Biochemist: The target is a MoaD/ThiS family protein from Actinomycetes: MSAPTISIRYFAGAASAAGRDEELITSPSPSPSLDGVLEHLAAVRPAVSEVLNRCSFLWGGVAVRDRHAPLHLPPEGGTLDILPPFAGG

The starting binder is a nanobody, numbered sequentially: QLQLVESGGGLVQAGGSLRLSCTASGFPRFMGWFRQGPGKEREFVASITVRSGYTYYADSVKGRFTISRDNAKNTLYLQMNSLKSEDTAVYYCAATRSRGGLSVESFDYWGKGTRVTVSS

Backbone model:
């Protein structure tokens, strides 16, 4: 009966900035966009905002190329991996 | 330039309801409501991501206030129910074209405010 969820997994410097390795969020839409999810994460965790600008993203293990395109979010939930570059800042 | 115009403020009895409106002249990415009561600092009330529809509420207003947006009219609303005397404040509409946040520093554009007075 709950709204669909997204499991956010932070890697490396993104995890350090977020202060956690993962979190669960509720999507207001069955077809969220990556851009919308990133807006949410930046709003609730301002510390990740800058590092998110340098990250790549996997949705269900598949690279996201168009941040504005709708993502398929099944009822059991989806997974977003946040992968920063390994180069120093 | 982005301009924000609030309306809907007024005098209302405790337990009553009021709906605030804020019309934007541009295309913000994140909008919200703040308020400043007598002798207090400006505090976060509620906000919304414009395109995605994520909403956020201060603990003091959860369950009583609802933020929403009419994208066709570029208008932000705050439905305030079960009003209390401590809700008395000037309410400010705020916006940014950047990624937002829940603090005053997260917003670049501000309305002039609309006064809400809740009488006992």
């Amino acid at each position: 009966m709950s709204a669909p969820t997204i499991s956010i997994r932070y890697f490396a410097g993104a995890a350090s900035a977020a202060g956690r390795d993962e979190e669960l969020i509720t999507s207001p839409s069955p077809s969220p966009s990556l851009d919308g999810v990133l807006e949410h994460l930046a709003a609730v965790r301002p510390a990740v905002s800058e590092v998110l600008n340098r990250c790549s993203f996997l949705w269900g293990g598949v690279a996201v190329r168009d941040r504005h395109a709708p993502l398929h979010l099944p009822p059991e939930g989806g997974t977003l991996d946040i992968l920063p570059p390994f180069a120093g800042g | 330039q982005l301009q924000l115009v609030e309306s809907g403020g007024g005098l209302v009895q405790a337990g009553g309801s009021l709906r605030l409106s804020c019309t934007a002249s541009g295309f913000p990415r994140f909008m919200g409501w703040f308020r400043q009561g007598p002798g207090k600092e400006r505090e976060f009330v509620a906000s919304i991501t414009v395109r995605s529809g994520y909403t956020y509420y201060a603990d003091s207003v959860k369950g009583r206030f609802t933020i929403s947006r009419d994208n066709a009219k570029n208008t932000l609303y705050l439905q305030m129910n079960s009003l209390k005397s401590e809700d008395t404040a000037v309410y400010y509409c705020a916006a940014t074209r950047s990624r937002g946040g829940l603090s005053v520093e997260s917003f670049d554009y501000w309305g002039k405010g609309t006064r809400v007075t809740v009488s006992s």

Structural biologist: All structures and binding effects here are computed and would need confirming by experiment.

Biochemist: The binder's Arg51 grazes target His68, while its Arg99 hydrogen-bonds to target Asn53 near the like-charged Arg67. Is R51L/R99Q a help, a hindrance, or neither?

Structural biologist: A major hindrance, by prediction. No reliable binding pose emerges, so any relief of charge repulsion seems insufficient, and neither mutation can be blamed alone.

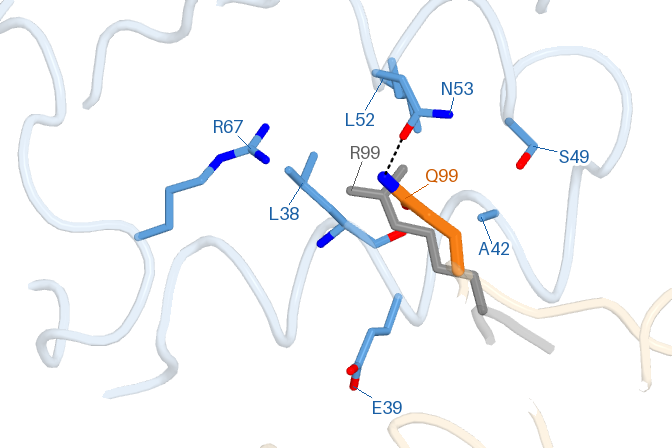
Close-up of R99Q, with the old side chain gray, the new one orange, and target residues including Asn53 and Arg67 blue. Here and below, any dashes link polar atoms that lie close in one sampled model; some don't hold up in repeat predictions, and the text doesn't count them.

Biochemist: Binder Arg51, Gly53 and Gly101 only brush target His68, Pro28 and Ala43, respectively. Is binding diminished in R51S/G53L/G101A?

Structural biologist: No, predicted binding is about the same, and the baseline stays. The pose shifts: Ser51 hydrogen-bonds to target Glu39, Leu53 meets target Pro28, Pro32 and Gly36, and Ala101 forms a backbone hydrogen bond with target Ala43. Binder Arg29 loses its salt bridges to target Asp35 and Glu39, perhaps cancelling the gains.

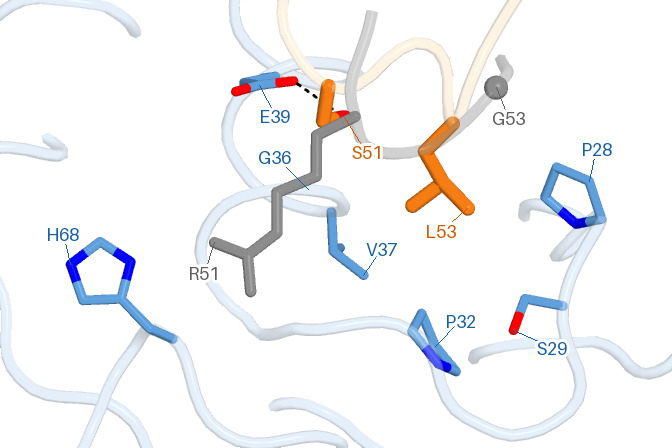
G53L and R51S with target Pro28, Pro32, Gly36, Glu39 and His68.

Biochemist: Binder Gly100 skims Ala42 and Ala43 on the target's helix. What verdict would you give G100Y?

Structural biologist: Unfavourable; predicted binding drops sharply, with no convincing pose. The loop may need glycine's flexibility, or lack room for a ring.

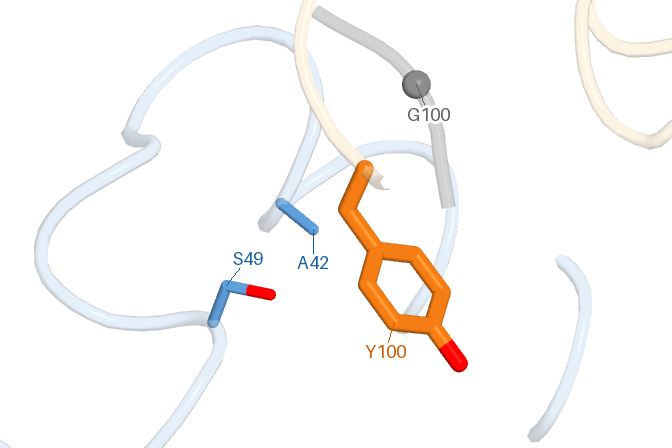
G100Y laid onto the baseline pose, beside target Ala42 and Ser49.

Biochemist: Binder Arg29 pairs with target Asp35 and Glu39, and binder Ser52 rests against target Gly36. Does R29M/S52L impair binding?

Structural biologist: Yes, modelled binding is impaired, and the pose is uncertain. Methionine cannot form those salt bridges, a plausible cause, though leucine's bulk may contribute.

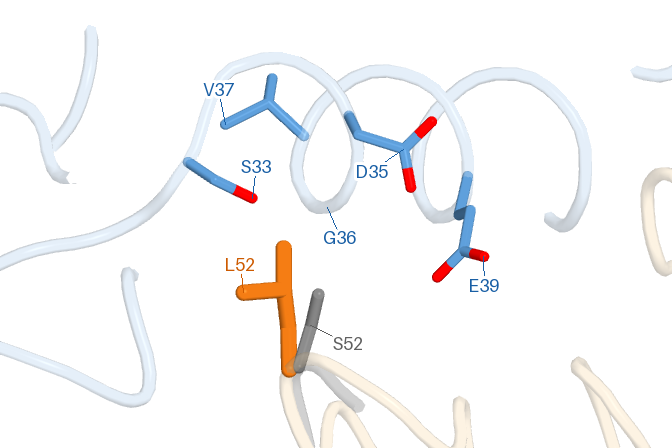
S52L overlaid on the baseline pose, near target Asp35, Gly36 and Glu39.

Biochemist: Would R51N/Y56R help or hurt? Binder Arg51 hardly reaches target His68, while binder Tyr56 hydrogen-bonds to target His40 and lies against it, Ala43 and Val44.

Structural biologist: Hurt, and badly, in the prediction. There is no dependable pose to inspect, but a charged arginine probably suits that largely nonpolar helix face poorly.

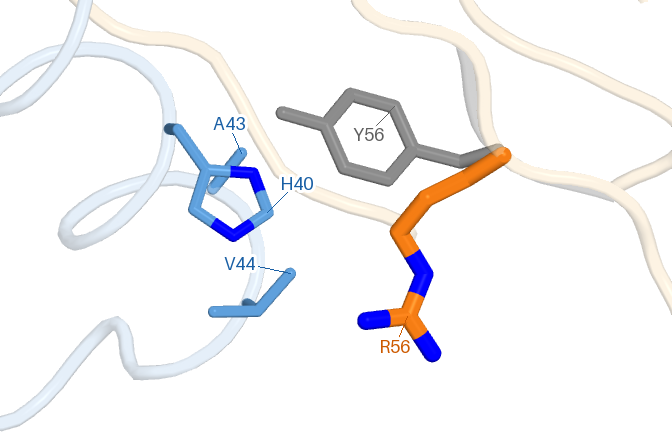
Y56R placed on the baseline pose, with target His40, Ala43 and Val44.

Biochemist: In the binder, Thr49 grazes target Glu39, Tyr54 sits against target Pro28 and His40, and Asp108 has no steady contact. Is binding gained or reduced with T49R/Y54F/D108K?

Structural biologist: Greatly reduced, as computed, with no settled pose. Crowding by the binder's new Arg49 or the added positive charge could be responsible, but this mutant cannot separate the three changes.

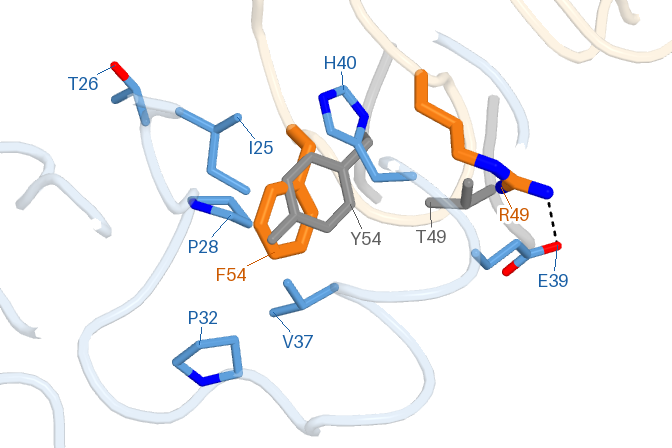
Y54F and T49R with target Pro28, Glu39 and His40.

Biochemist: Binder Gly101 only just reaches target Ala43. Could you give me your verdict on G101S: help, hindrance, or neither?

Structural biologist: A predicted help, and it becomes the baseline. Ser101 rests against target Pro46, suggesting that a small side chain fills space glycine leaves empty.

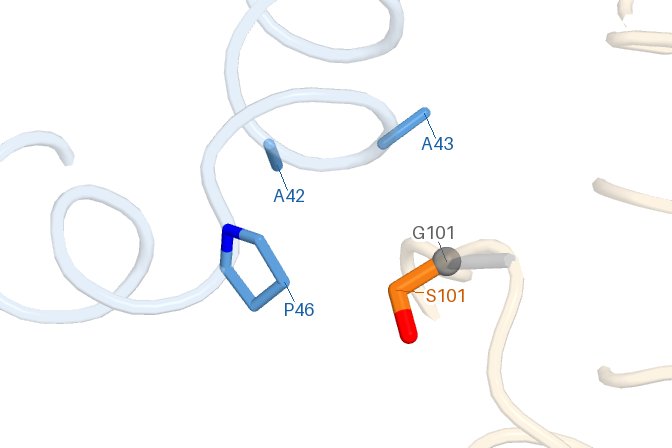
G101S beside target Ala42, Ala43 and Pro46.

Biochemist: Binder Thr49 still brushes target Glu39, and binder Tyr54 contacts target Pro28 and His40. Is binding diminished with T49L/Y54F?

Structural biologist: No, predicted binding is enhanced, and both mutations are kept. Leu49 lies along target Glu39 and His40, while Phe54 adds target Ile25 and Ser27 to the ring's contacts. Binder Arg99 also gains a hydrogen bond to the backbone of target Ser49. Broader nonpolar packing is the likely benefit, though neither mutation earns sole credit. Evidently Y54F can be accommodated, despite the earlier triple mutant.

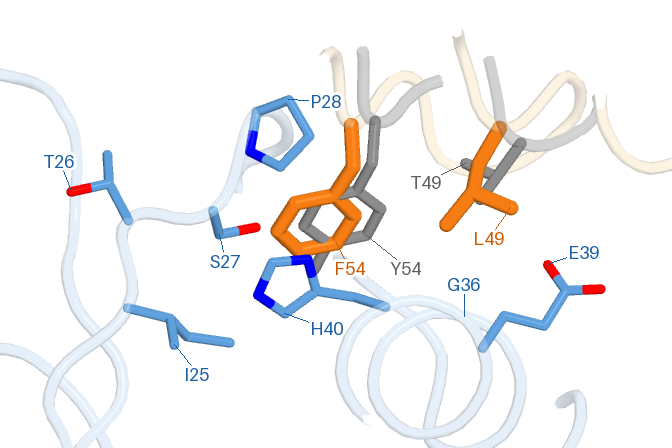
Y54F and T49L with target Ile25, Ser27, Pro28, Glu39 and His40.

Biochemist: The binder's own Pro28 has no steady contact, its Phe30 touches target Ala43, and its Tyr56 meets target His40 and Val44, hydrogen-bonding to the former. Your verdict on P28T/F30L/Y56H?

Structural biologist: Very favourable; predicted binding rises greatly, and all three join the baseline. Thr28 and Leu30 make no lasting contact, and His56 touches only target Val44. Binder Arg99 lets go of target Ala42, Ser49 and Asn53, but binder Phe54 gains target Pro32, Gly36 and Val37. The smaller side chains may let that ring seat more deeply.

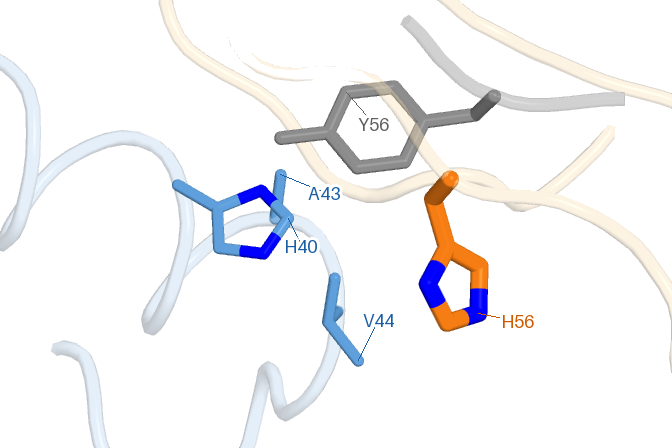
Y56H with target His40, Ala43 and Val44.

Biochemist: Binder Ser52 now skims target Pro28 and Gly36, and binder Gly100 skims target Ala43. Does S52A/G100K impair binding?

Structural biologist: Yes, severely, in the model. Ala52 settles against target Gly36, Lys100 scarcely meets target Ala43, and binder Phe54 loses target Ser27. These small changes hardly explain the drop, although together with G100Y it suggests the binder needs glycine at 100.

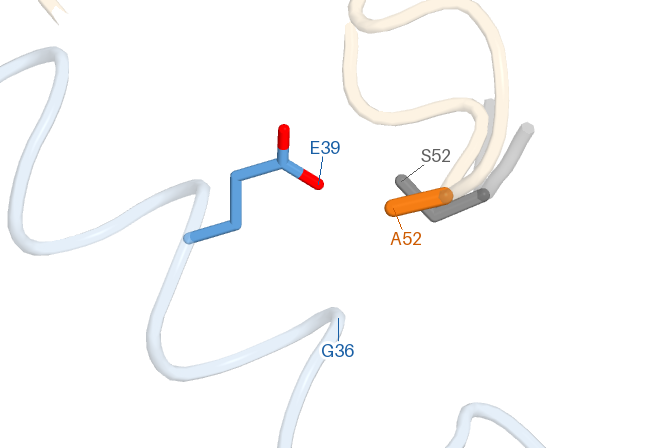
S52A beside target Gly36 and Glu39.

Biochemist: Binder Phe54 nestles among target Ile25, Ser27, Pro28, Pro32, Gly36, Val37 and His40. Would F54H help or hurt?

Structural biologist: It is predicted to hurt a great deal, leaving no trustworthy pose. Histidine is smaller and more polar, probably a poor match for this mostly hydrophobic pocket between strand, loop and helix.

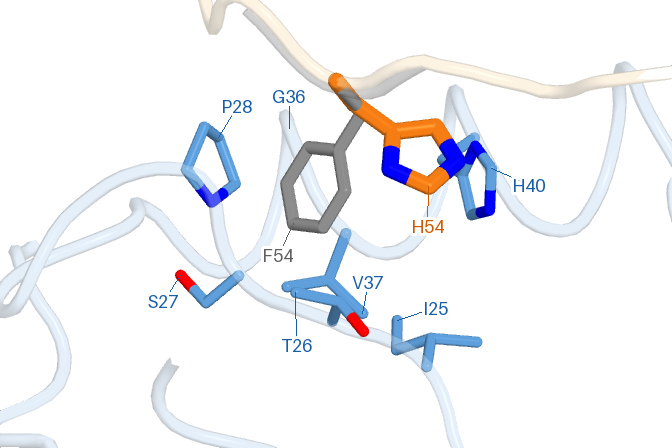
F54H superimposed on the baseline pose, among target Ile25, Pro28, Val37 and His40.

Biochemist: Binder His56 leans on target Val44. Is binding gained or reduced with the reversion H56Y?

Structural biologist: Much reduced, by prediction. Tyrosine recovers its hydrogen bond to target His40, and binder Arg99 regains target Ala42 and Asn53, yet binder Phe54 loses target Ser27, Pro32 and Gly36. This isolates the binder's position 56 as important. Tyrosine may prop the phenylalanine out of its pocket, costing more than a hydrogen bond repays.

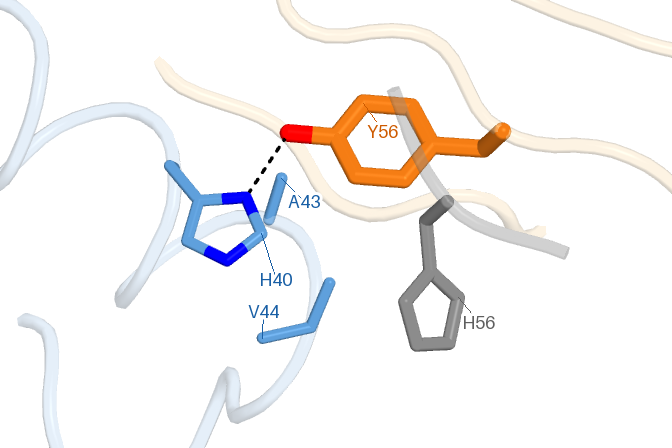
H56Y with target His40, Ala43 and Val44.

Biochemist: Binder Arg29 forms a salt bridge with target Glu39. Is R29D a help, a hindrance, or neither?

Structural biologist: A large predicted hindrance. Asp29 finds no steady partner, and binder Leu102 loses its backbone hydrogen bond with target Ala43. Reversing the charge probably turns attraction to the acidic helix into repulsion.

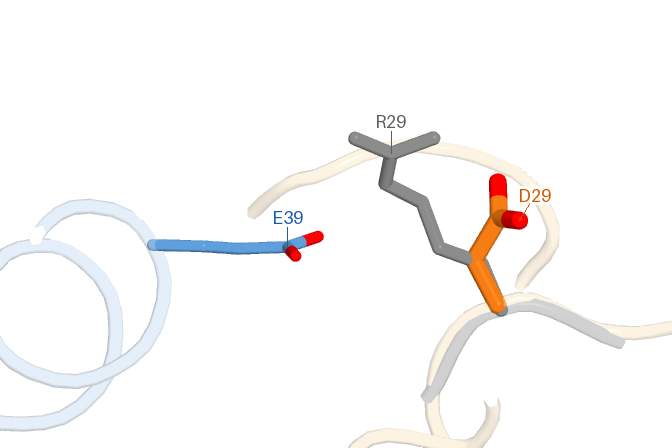
R29D with target Glu39.

Biochemist: In this baseline, binder Arg99 makes a salt bridge with target Asp35. Is binding diminished in R99A?

Structural biologist: Yes, computed binding is greatly diminished, and no clear pose remains. Alanine has neither the charge nor the reach, suggesting that this bridge helps anchor the binder.

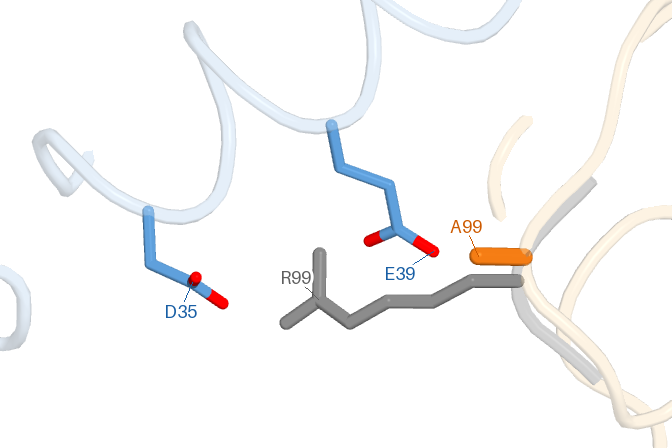
R99A laid onto the baseline pose, near target Asp35 and Glu39.

Biochemist: What about S52Y/R99V/S101R? In the binder, Ser52 grazes target Pro28 and Gly36, Arg99 pairs with target Asp35, and Ser101 touches target Pro46.

Structural biologist: Unfavourable; expected binding goes down. Tyr52 covers target Asp35, Gly36 and Glu39, Val99 only brushes that glutamate, and Arg101 keeps target Pro46. The tyrosine's packing may partly offset the missing salt bridge.

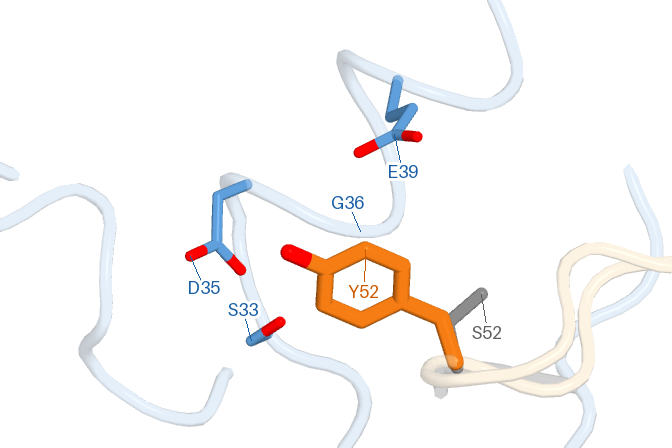
S52Y with target Ser33, Asp35, Gly36 and Glu39.

Biochemist: Binder Gly53 skims target Pro28, binder Phe54 fills its pocket, and binder Arg99 holds target Asp35. Does G53I/F54Q/R99E impair binding?

Structural biologist: Yes, predicted binding is heavily impaired, without a credible pose. Glutamine replaces the hydrophobic ring and glutamate would face another acid, so either could account for it. Isoleucine's share is unclear.

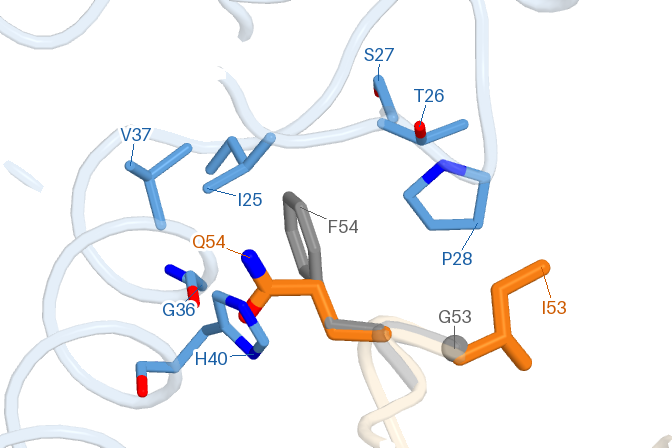
F54Q and G53I overlaid on the baseline pose, with target Ile25, Pro28, Gly36 and His40.

Biochemist: Binder Arg29 bridges to target Glu39, and binder Ser101 rests on target Pro46. Would R29F/S101A help or hurt?

Structural biologist: Hurt, by a wide predicted margin. Phe29 still touches target Glu39, Ala101 retains target Pro46, and binder Arg99 picks up a bridge to that glutamate. As with R29D, however, binder Leu102 loses its backbone bond to target Ala43. That points toward the loss of binder Arg29, without clearing S101A.

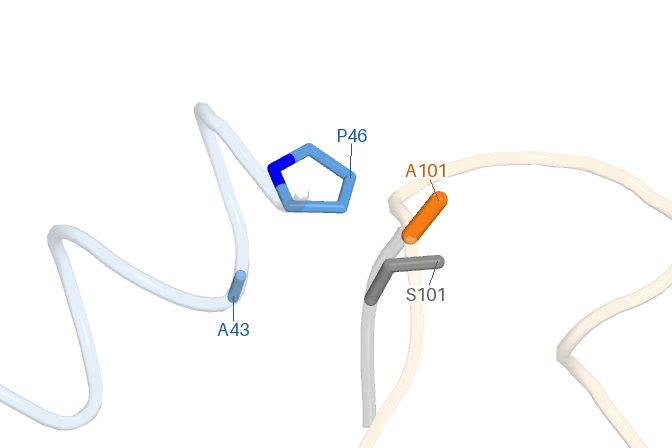
S101A beside target Ala43 and Pro46.

Biochemist: Which design comes out best overall?

Structural biologist: The one carrying P28T/F30L/T49L/Y54F/Y56H/G101S, with a confidently modelled interface and far better predicted binding than the start: QLQLVESGGGLVQAGGSLRLSCTASGFTRLMGWFRQGPGKEREFVASILVRSGFTHYADSVKGRFTISRDNAKNTLYLQMNSLKSEDTAVYYCAATRSRGSLSVESFDYWGKGTRVTVSS

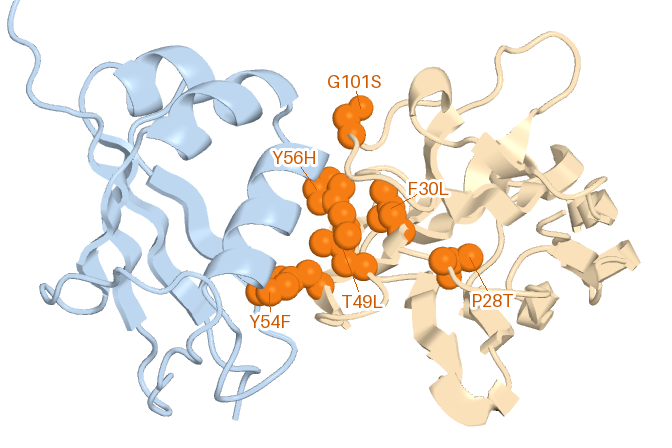
The whole final complex, with the target pale blue, the binder pale orange, and side chains that differ from the start as orange spheres.

Biochemist: So what does this target want from a binder?

Structural biologist: The predictions favor a hydrophobic centre supported by positive charges. On the binder, Phe54 fills the pocket around target Ile25, Pro28 and Val37, with nonpolar Leu49 alongside on the target's helix. Binder Arg29 and Arg99 pair with target Glu39 and Asp35, respectively. Farther along, the binder's compact His56 meets target Val44, its small Ser101 meets target Pro46, and its Leu102 covers target Ala43 and Val44, bonding backbone to backbone with the alanine.

They disfavor removing either arginine, putting a polar residue at binder position 54, or replacing binder Gly100 with something bulky. At binder position 56 they prefer histidine to tyrosine, apparently because seating the phenylalanine well matters more than an extra hydrogen bond.